# Minibinder design against a galactitol PTS subunit IIA

The target was the PTS system galactitol-specific transporter subunit IIA from Lactobacillales.

Target sequence: MVYVVVNDADETVNDYQSAIRFAGKALLEVNNIKSDYIQACIDREVDFPTGLSLASGQGVAMPHGNSDFVTEDSVSVVRLSKPVAFGLMEDKNQKVDVTLVFNLALSSGKQHIAVLRKVIALFQDDVFIKKCQKNSVEEVASDIKAKLDS

Starting binder sequence: SEEERLAEIKDLEGLAADTAKVVADDTEEIKTGTAVKNTYLLHNFFTNYLAETEKKIAELKAQ

Folding the sequences together gives this model.
Amino acid sequence: MVYVVVNDADETVNDYQSAIRFAGKALLEVNNIKSDYIQACIDREVDFPTGLSLASGQGVAMPHGNSDFVTEDSVSVVRLSKPVAFGLMEDKNQKVDVTLVFNLALSSGKQHIAVLRKVIALFQDDVFIKKCQKNSVEEVASDIKAKLDS
Amino acid sequence: SEEERLAEIKDLEGLAADTAKVVADDTEEIKTGTAVKNTYLLHNFFTNYLAETEKKIAELKAQ
């Protein structure tokens, strides 16, 4: 069972650090992460960036960090009001403009590789990505949860 | 505690082994020309994930 929440960010969320903080705040508020998790994700992003350029031309990011700080498996999704630059996973010296952030908070259980695979597979589904951008935050959260719990 | 640290190392070593298998399977698909678009994305992600897991194991063992 994975906890899923989706939120819209305003224009004050305009760099990768603030995007990760905004995503993590939603998980901290429900006690699914310890407070150190957010900074762990930010710190990891420097050395192991998570930005991906999708075939559609859209950019997504999957910030994640030390599983020791995760209490409940969760995905916090942020829809950015304008593109934010993240380091490109394939080459940290390049950047990609990201419009969706999937902050993954996954415990160190043996089963979470399957969750990661499901999330990455969803990024290749153009219908899913369009739904994430266009549907209500509640509908998107329910859809993601249904797909990760299947 | 020492018992908790050793248990975490064992759990992370299992995760690293499972992740390495995913990376190896993806590498073989690329070499044999059977890779699909999803294979490259998964390979990049899990290669980085494996490196992070191995770093954590090394840090715990150094304690």

All structures and binding effects described here were predicted by computation, and none was measured in a laboratory.

## Trial 1: E8R and L42I

With E8R and L42I, the binder ranked about level with the starting design, which had no reliable binding pose. Arg8, in the binder's first helix, formed a salt bridge with target Asp68, while Ile42, in the second, lay against target Arg117 and Ile120. These contacts brought no clear advantage, and neither mutation was kept.

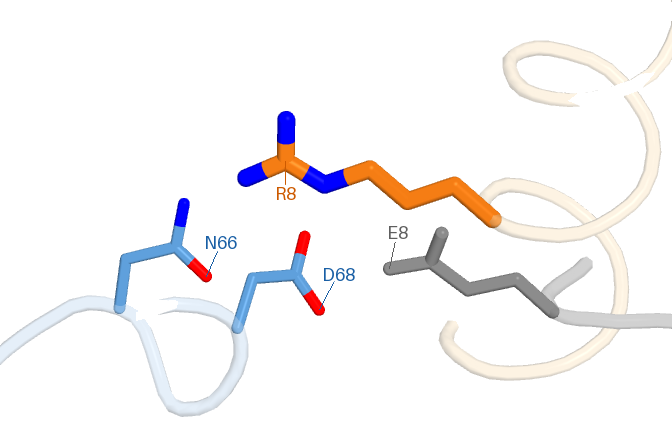
E8R near target Asn66 and Asp68, with the old side chain in gray, the new one in orange and target residues in blue. Only one of the repeated predictions is pictured each time, with dashes for its possible hydrogen bonds; the discussion ignores those that don't recur across predictions.

## Trial 2: N44Y and F46Y

Introducing N44Y and F46Y into the second helix was predicted to impair binding. Neither version docked convincingly, so no contacts could explain the decline. The starting design stayed.

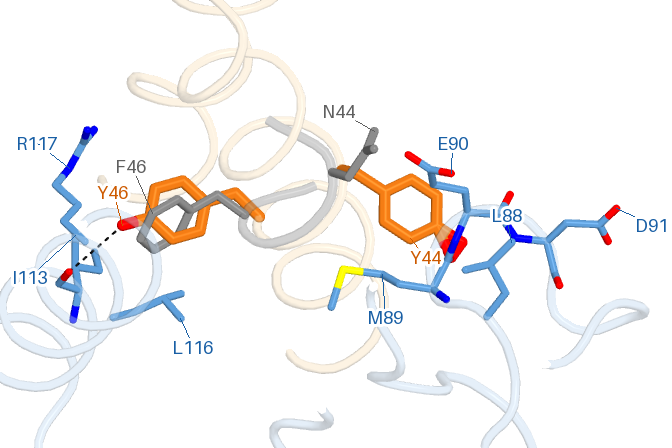
N44Y and F46Y with target residues including Met89, Glu90, Ile113 and Leu116.

## Trial 3: E52A

E52A raised predicted affinity greatly. The binder now had a credible pose, with Ala52 of the second helix resting against target Phe48. A small nonpolar side chain probably suited this aromatic neighbor better than a longer, charged one. This became the best design so far.

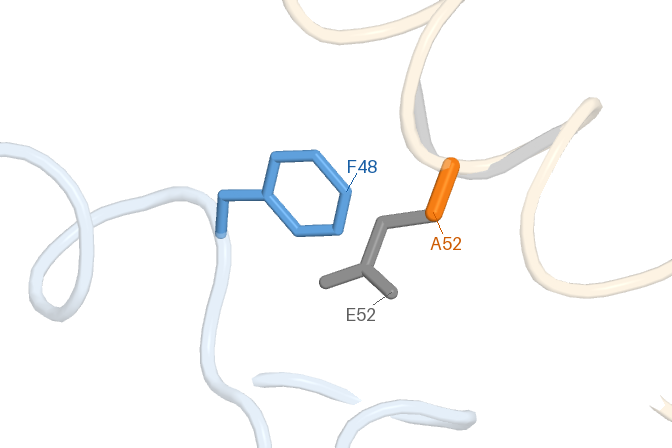
E52A beside target Phe48, with the old binder laid onto the new pose.

## Trial 4: L42K and F45H

The pair L42K and F45H ranked far lower and was discarded. Binder Leu42 had touched target Arg117 and Ile120, and binder Phe45 had sat among target Leu52, Met62, Met89, Leu116 and Ile120. The variant had no dependable pose. Placing a positive charge near arginine, or a polar ring in a hydrophobic patch, could each have contributed.

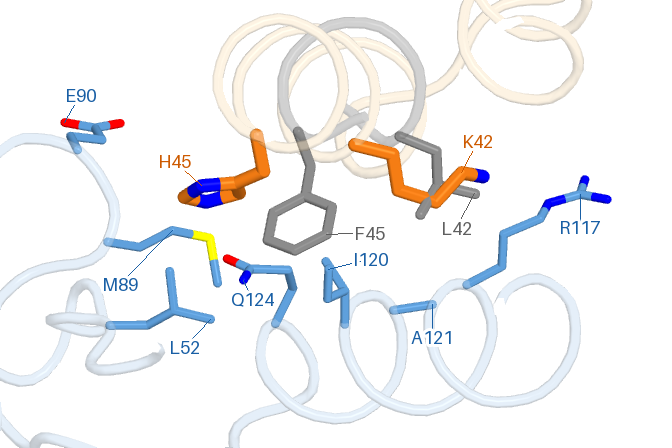
L42K and F45H with target residues including Leu52, Met89, Arg117 and Ile120.

## Trial 5: V22L

V22L, in the first helix, was expected to reduce affinity. Valine had contacted target Ile113, and leucine reached Arg117 as well. The added contact did not explain the loss, although leucine's shape may have fitted less comfortably. Val22 was retained.

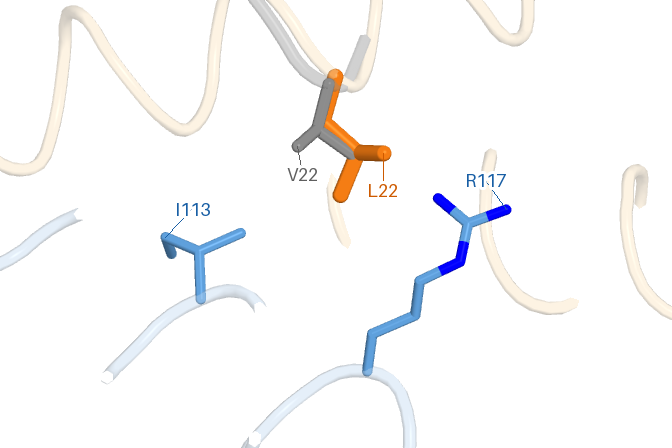
V22L beside target Ile113 and Arg117.

## Trial 6: L15M, T19H and F45L

Together, L15M, T19H and F45L were predicted to impair binding severely. Binder Leu15 had lain against target His112 and Ile113, Thr19 had grazed Ile113, and Phe45 had occupied the hydrophobic patch. The pose became uncertain, the cause could not be narrowed to one mutation, and all three were dropped.

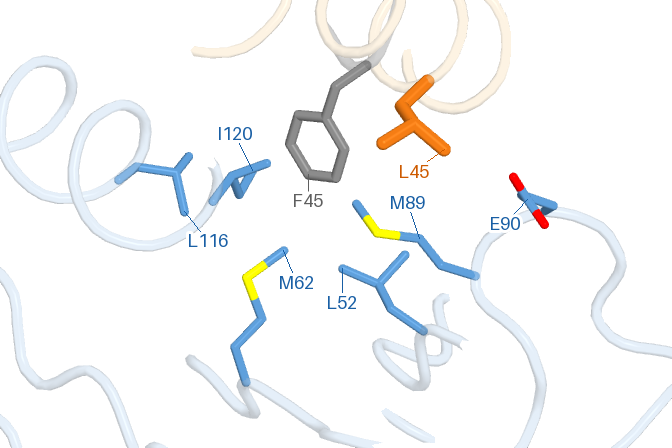
F45L with target Leu52, Met62, Met89, Glu90, Leu116 and Ile120.

## Trial 7: E8R and F45A

Predicted affinity was much lower with E8R and F45A. Binder position 8 traded a salt bridge with target Arg44 for one with Asp68 and a hydrogen bond to Ser67. Ala45 kept only target Met89 of the ring's former partners. The pose shifted, separating binder Asp11 from target Ser67 and binder Leu12 from target Arg44. Emptying the hydrophobic patch was a plausible cause, though not tested alone here. Neither mutation was kept.

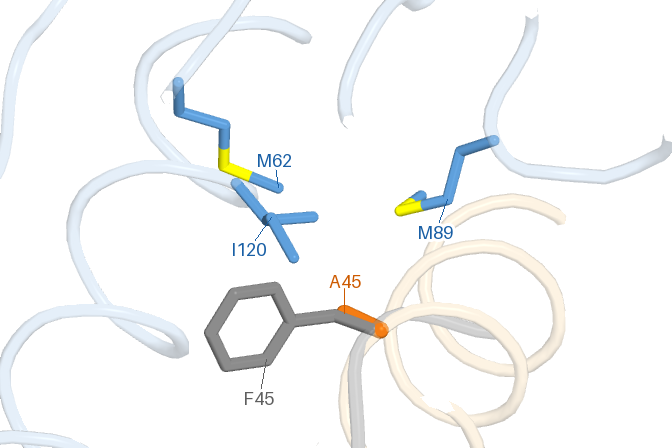
F45A with target Met62, Met89 and Ile120, the old binder laid onto the new pose.

## Trial 8: F46L and E59F

Combining F46L with E59F ranked far lower and left no trustworthy pose. Binder Phe46 had covered target Ile113, Leu116 and Arg117. Binder Glu59 had paired with target Lys92, despite lying near the like-charged Asp47. Losing either the ring or the salt bridge might have mattered, and both original residues stayed.

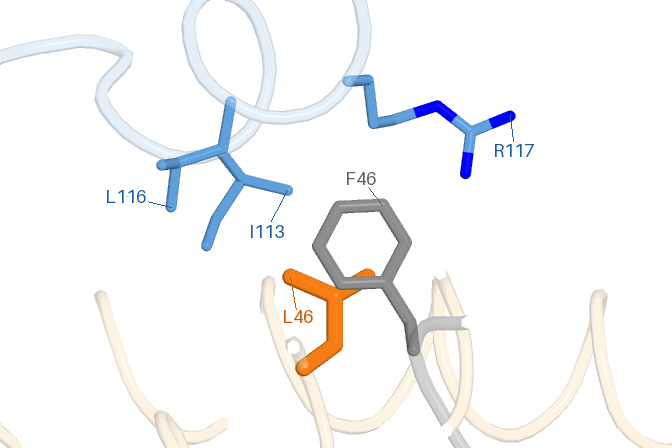
F46L with target Ile113, Leu116 and Arg117.

## Trial 9: L42E, N44L and N48Q

L42E, N44L and N48Q, all in the second helix, were predicted to improve binding. Glu42 preserved leucine's contacts with target Arg117 and Ile120 and added a salt bridge to Arg117. Leu44 settled against target Met89 and Glu90, where asparagine had made no stable contact. Binder Asn48 had only brushed target Glu90, whereas the longer glutamine met target Phe48 and hydrogen-bonded to the backbone of Pro49.

The pose also moved. Binder Asn38 reached target Ala121, and binder Leu41 reached target Leu52. Binder Glu8 and Asp11 lost their salt bridges to target Arg44, and Glu8 approached the like-charged Asp68. No single mutation could be credited, and all three entered the best design so far.

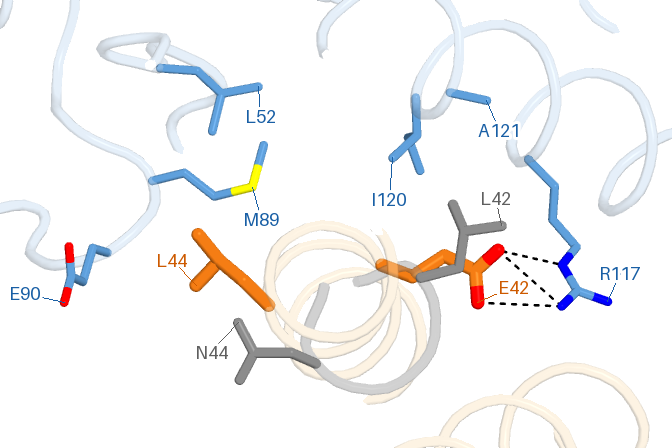
L42E and N44L with target residues including Met89, Glu90, Arg117 and Ile120.

## Trial 10: V22I

V22I left predicted affinity essentially unchanged. Valine had lightly touched target Ile113 and Arg117. Isoleucine pressed against Arg117, but binder Glu42 lost its packing against that residue, so the effects may have cancelled. Valine remained.

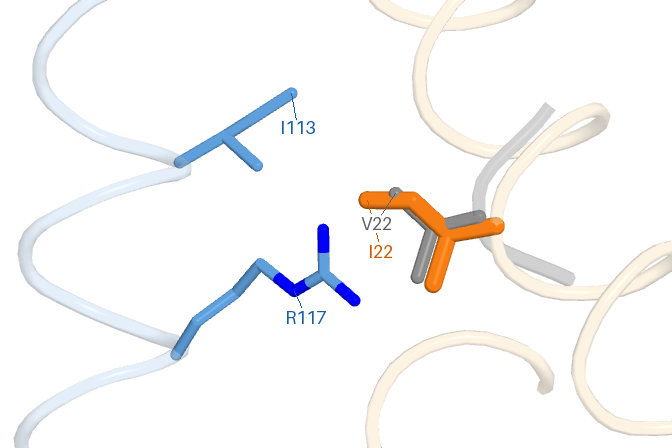
V22I beside target Ile113 and Arg117.

## Trial 11: L41V, L44K and F45L

The combination of L41V, L44K and F45L was expected to reduce affinity sharply. Val41 lost contact with target Gln124, Lys44 with Glu90, and Leu45 with His64 and Met89. The hydrogen bond from binder Gln48 also disappeared, as did packing by binder Asn38 on target Ala121 and by binder Phe46 on target Ile120. Smaller side chains at 41 and 45 probably filled the surface less well. The set was rejected.

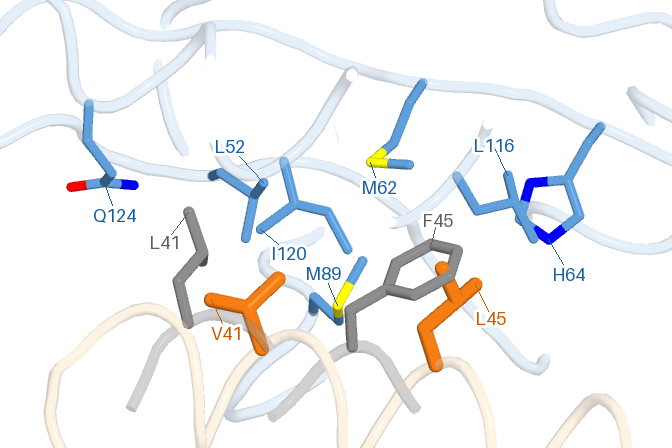
L41V and F45L with target residues including Leu52, His64, Met89 and Gln124.

## Trial 12: A51E

A51E ranked about the same as the best design so far. In the second helix, glutamate turned alanine's glancing contact with target Phe48 into a fuller one, without evident benefit. It was not adopted.

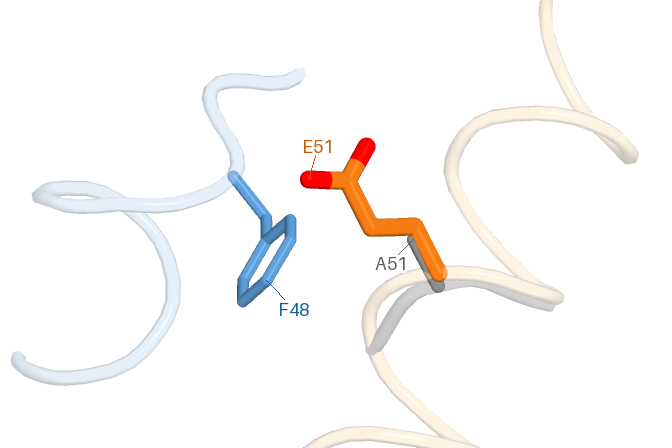
A51E beside target Phe48.

## Trial 13: L15K, D18N and E42L

With L15K, D18N and E42L, predicted affinity fell steeply. Lys15 gave up leucine's contact with target Ile113, instead touching His112 and hydrogen-bonding to Ser67. Asn18 skimmed Ile113, as aspartate had. Leu42 still met target Arg117 and Ile120 but could not form the salt bridge, and binder Phe46 lost contact with Ile120. Both the lost charge pair and the weaker hydrophobic packing may have counted. None of the mutations was kept.

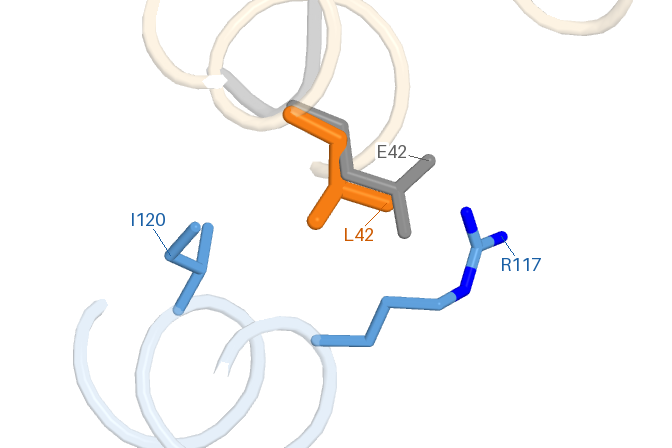
E42L beside target Arg117 and Ile120.

## Trial 14: K55R

K55R had no appreciable effect on predicted affinity. Like lysine, arginine at this second-helix position formed a salt bridge with target Asp47 and leaned on Phe48, and it added packing against Asp47. The two positive side chains appeared interchangeable, and lysine stayed.

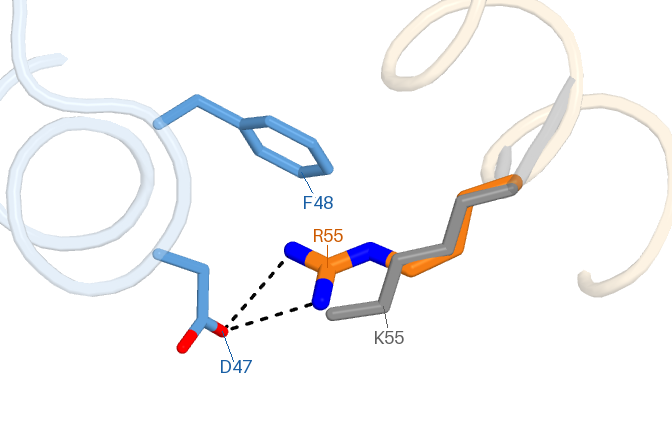
K55R beside target Asp47 and Phe48.

## Trial 15: F45Y

On its own, F45Y ranked lower. Tyrosine retained the contacts with target Met62, His64, Met89, Leu116 and Ile120 and added a hydrogen bond to His64. Binder Asp11 and Leu15 also gained contacts, with target Ser108 and His112 respectively. The contacts therefore did not account for the decline, though burying a hydroxyl in nonpolar surroundings may have cost more than the bond repaid. Phe45 was retained.

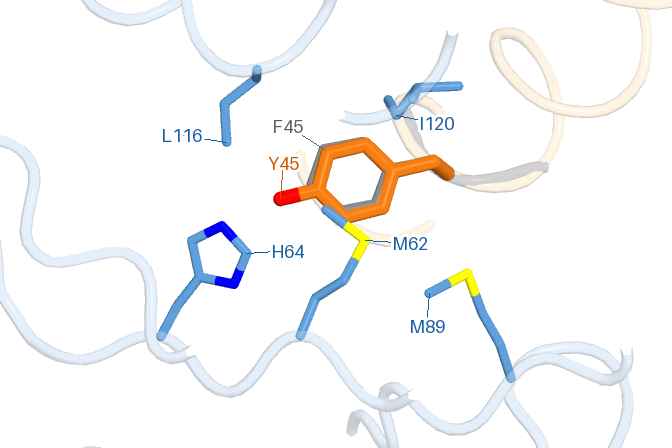
F45Y with target Met62, His64, Met89, Leu116 and Ile120.

## Trial 16: L44H and F45A

L44H with F45A was predicted to impair binding greatly. Binder Leu44 had covered target Met89 and Glu90, next to the patch filled by Phe45. The variant had no convincing pose, plausibly because so much hydrophobic surface was removed at once, and it was set aside.

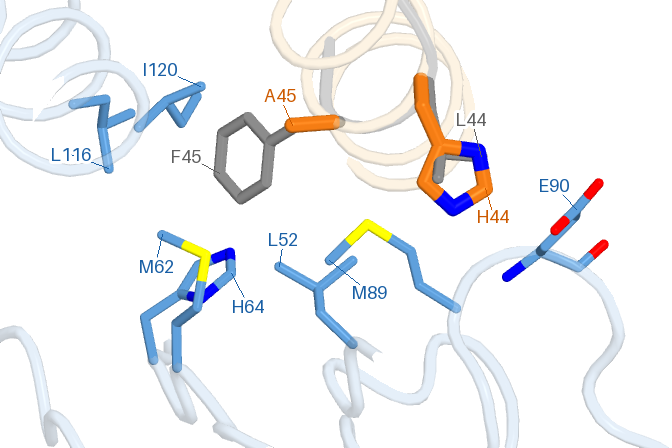
L44H and F45A near target Met62, Met89, Glu90 and Ile120, with the variant laid onto the earlier design's pose.

## Trial 17: T19A and K56Q

T19A and K56Q were expected to enhance affinity. Before and after, binder position 19 only grazed target Ile113, and position 56 only grazed Asn66. Elsewhere, binder Asp11 and Leu15 gained packing against target Ser108, and Asp11 hydrogen-bonded to it. Binder Leu41 lost target Gln124, Glu42 lost its packing on Arg117, and Lys55 lost its salt bridge to Asp47. The mutated sites did not explain the gain, which may have reflected better seating of the first helix. Both mutations joined the best design so far.

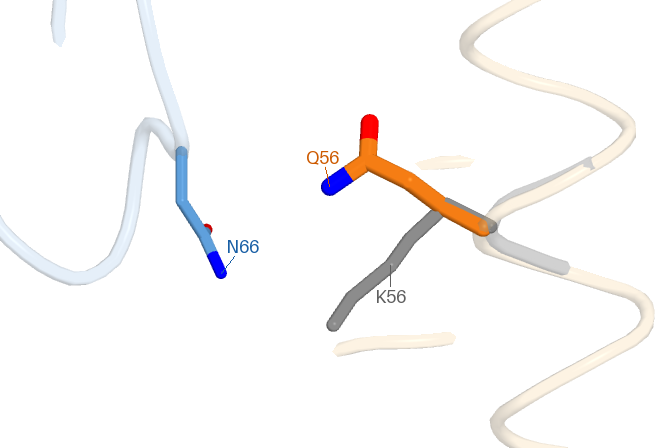
K56Q beside target Asn66.

## Trial 18: F45Y and A52G

Predicted affinity was lower with F45Y and A52G. Tyr45 again kept the ring's contacts and hydrogen-bonded to target His64. Where Ala52 had packed against target Phe48, glycine made only faint contact with it and with Arg44. Binder Glu42 regained its packing on target Arg117, and binder Lys55 its salt bridge to target Asp47. Since F45Y had already ranked lower alone, glycine's share was unclear. Neither was kept.

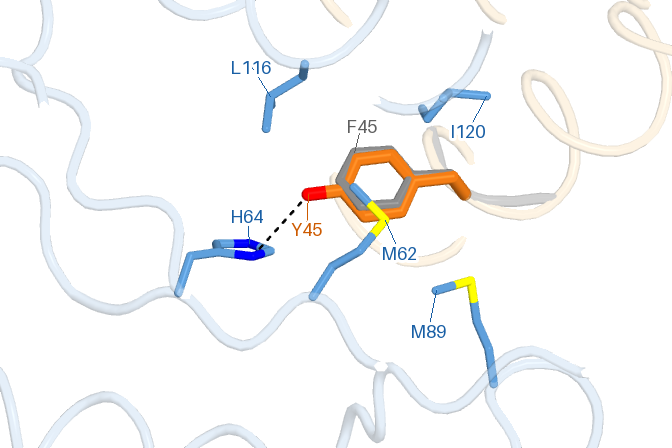
F45Y among target Met62, His64, Met89, Leu116 and Ile120.

## The final design

The best design overall came from trial 17 and carried T19A, L42E, N44L, N48Q, E52A and K56Q. It ranked far higher than the start and had a confidently predicted interface.

Final binder sequence: SEEERLAEIKDLEGLAADAAKVVADDTEEIKTGTAVKNTYLEHLFFTQYLAATEKQIAELKAQ

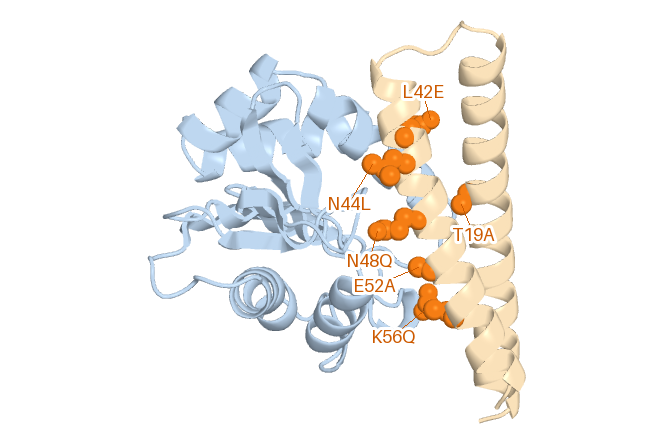
The final complex, with the target in pale blue, the binder in pale orange and side chains that differ from the start as orange spheres.

## What this target wants from a binder

The predictions favored a hydrophobic center on the binder's second helix, with Phe45 against target Met62, His64, Met89, Leu116 and Ile120. Every variant that replaced it ranked lower, although only tyrosine was tested alone. Around it, binder Phe46 covered target Ile113, Leu116, Arg117 and Ile120, and leucines at 41 and 44 covered target Leu52 and Met89 respectively. Binder Tyr49, never varied, added packing and a hydrogen bond to target His112.

The clearest single gain came from small, nonpolar alanine at binder position 52, facing target Phe48. At the edges, the favored design had Glu42 paired with target Arg117 and Gln48 bonded to the backbone of target Pro49, both introduced together with Leu44. On the first helix, Leu15 lay against target Ile113 and Asp11 bonded to target Ser108, while position 22 accepted valine or isoleucine.

The predictions argued against glutamate at binder position 52, leucine at 22, and smaller or more polar side chains at 45. Extra contacts at 22, 51 and 55 brought no predicted gain, and even an added hydrogen bond did not make tyrosine a match for phenylalanine at the hydrophobic center.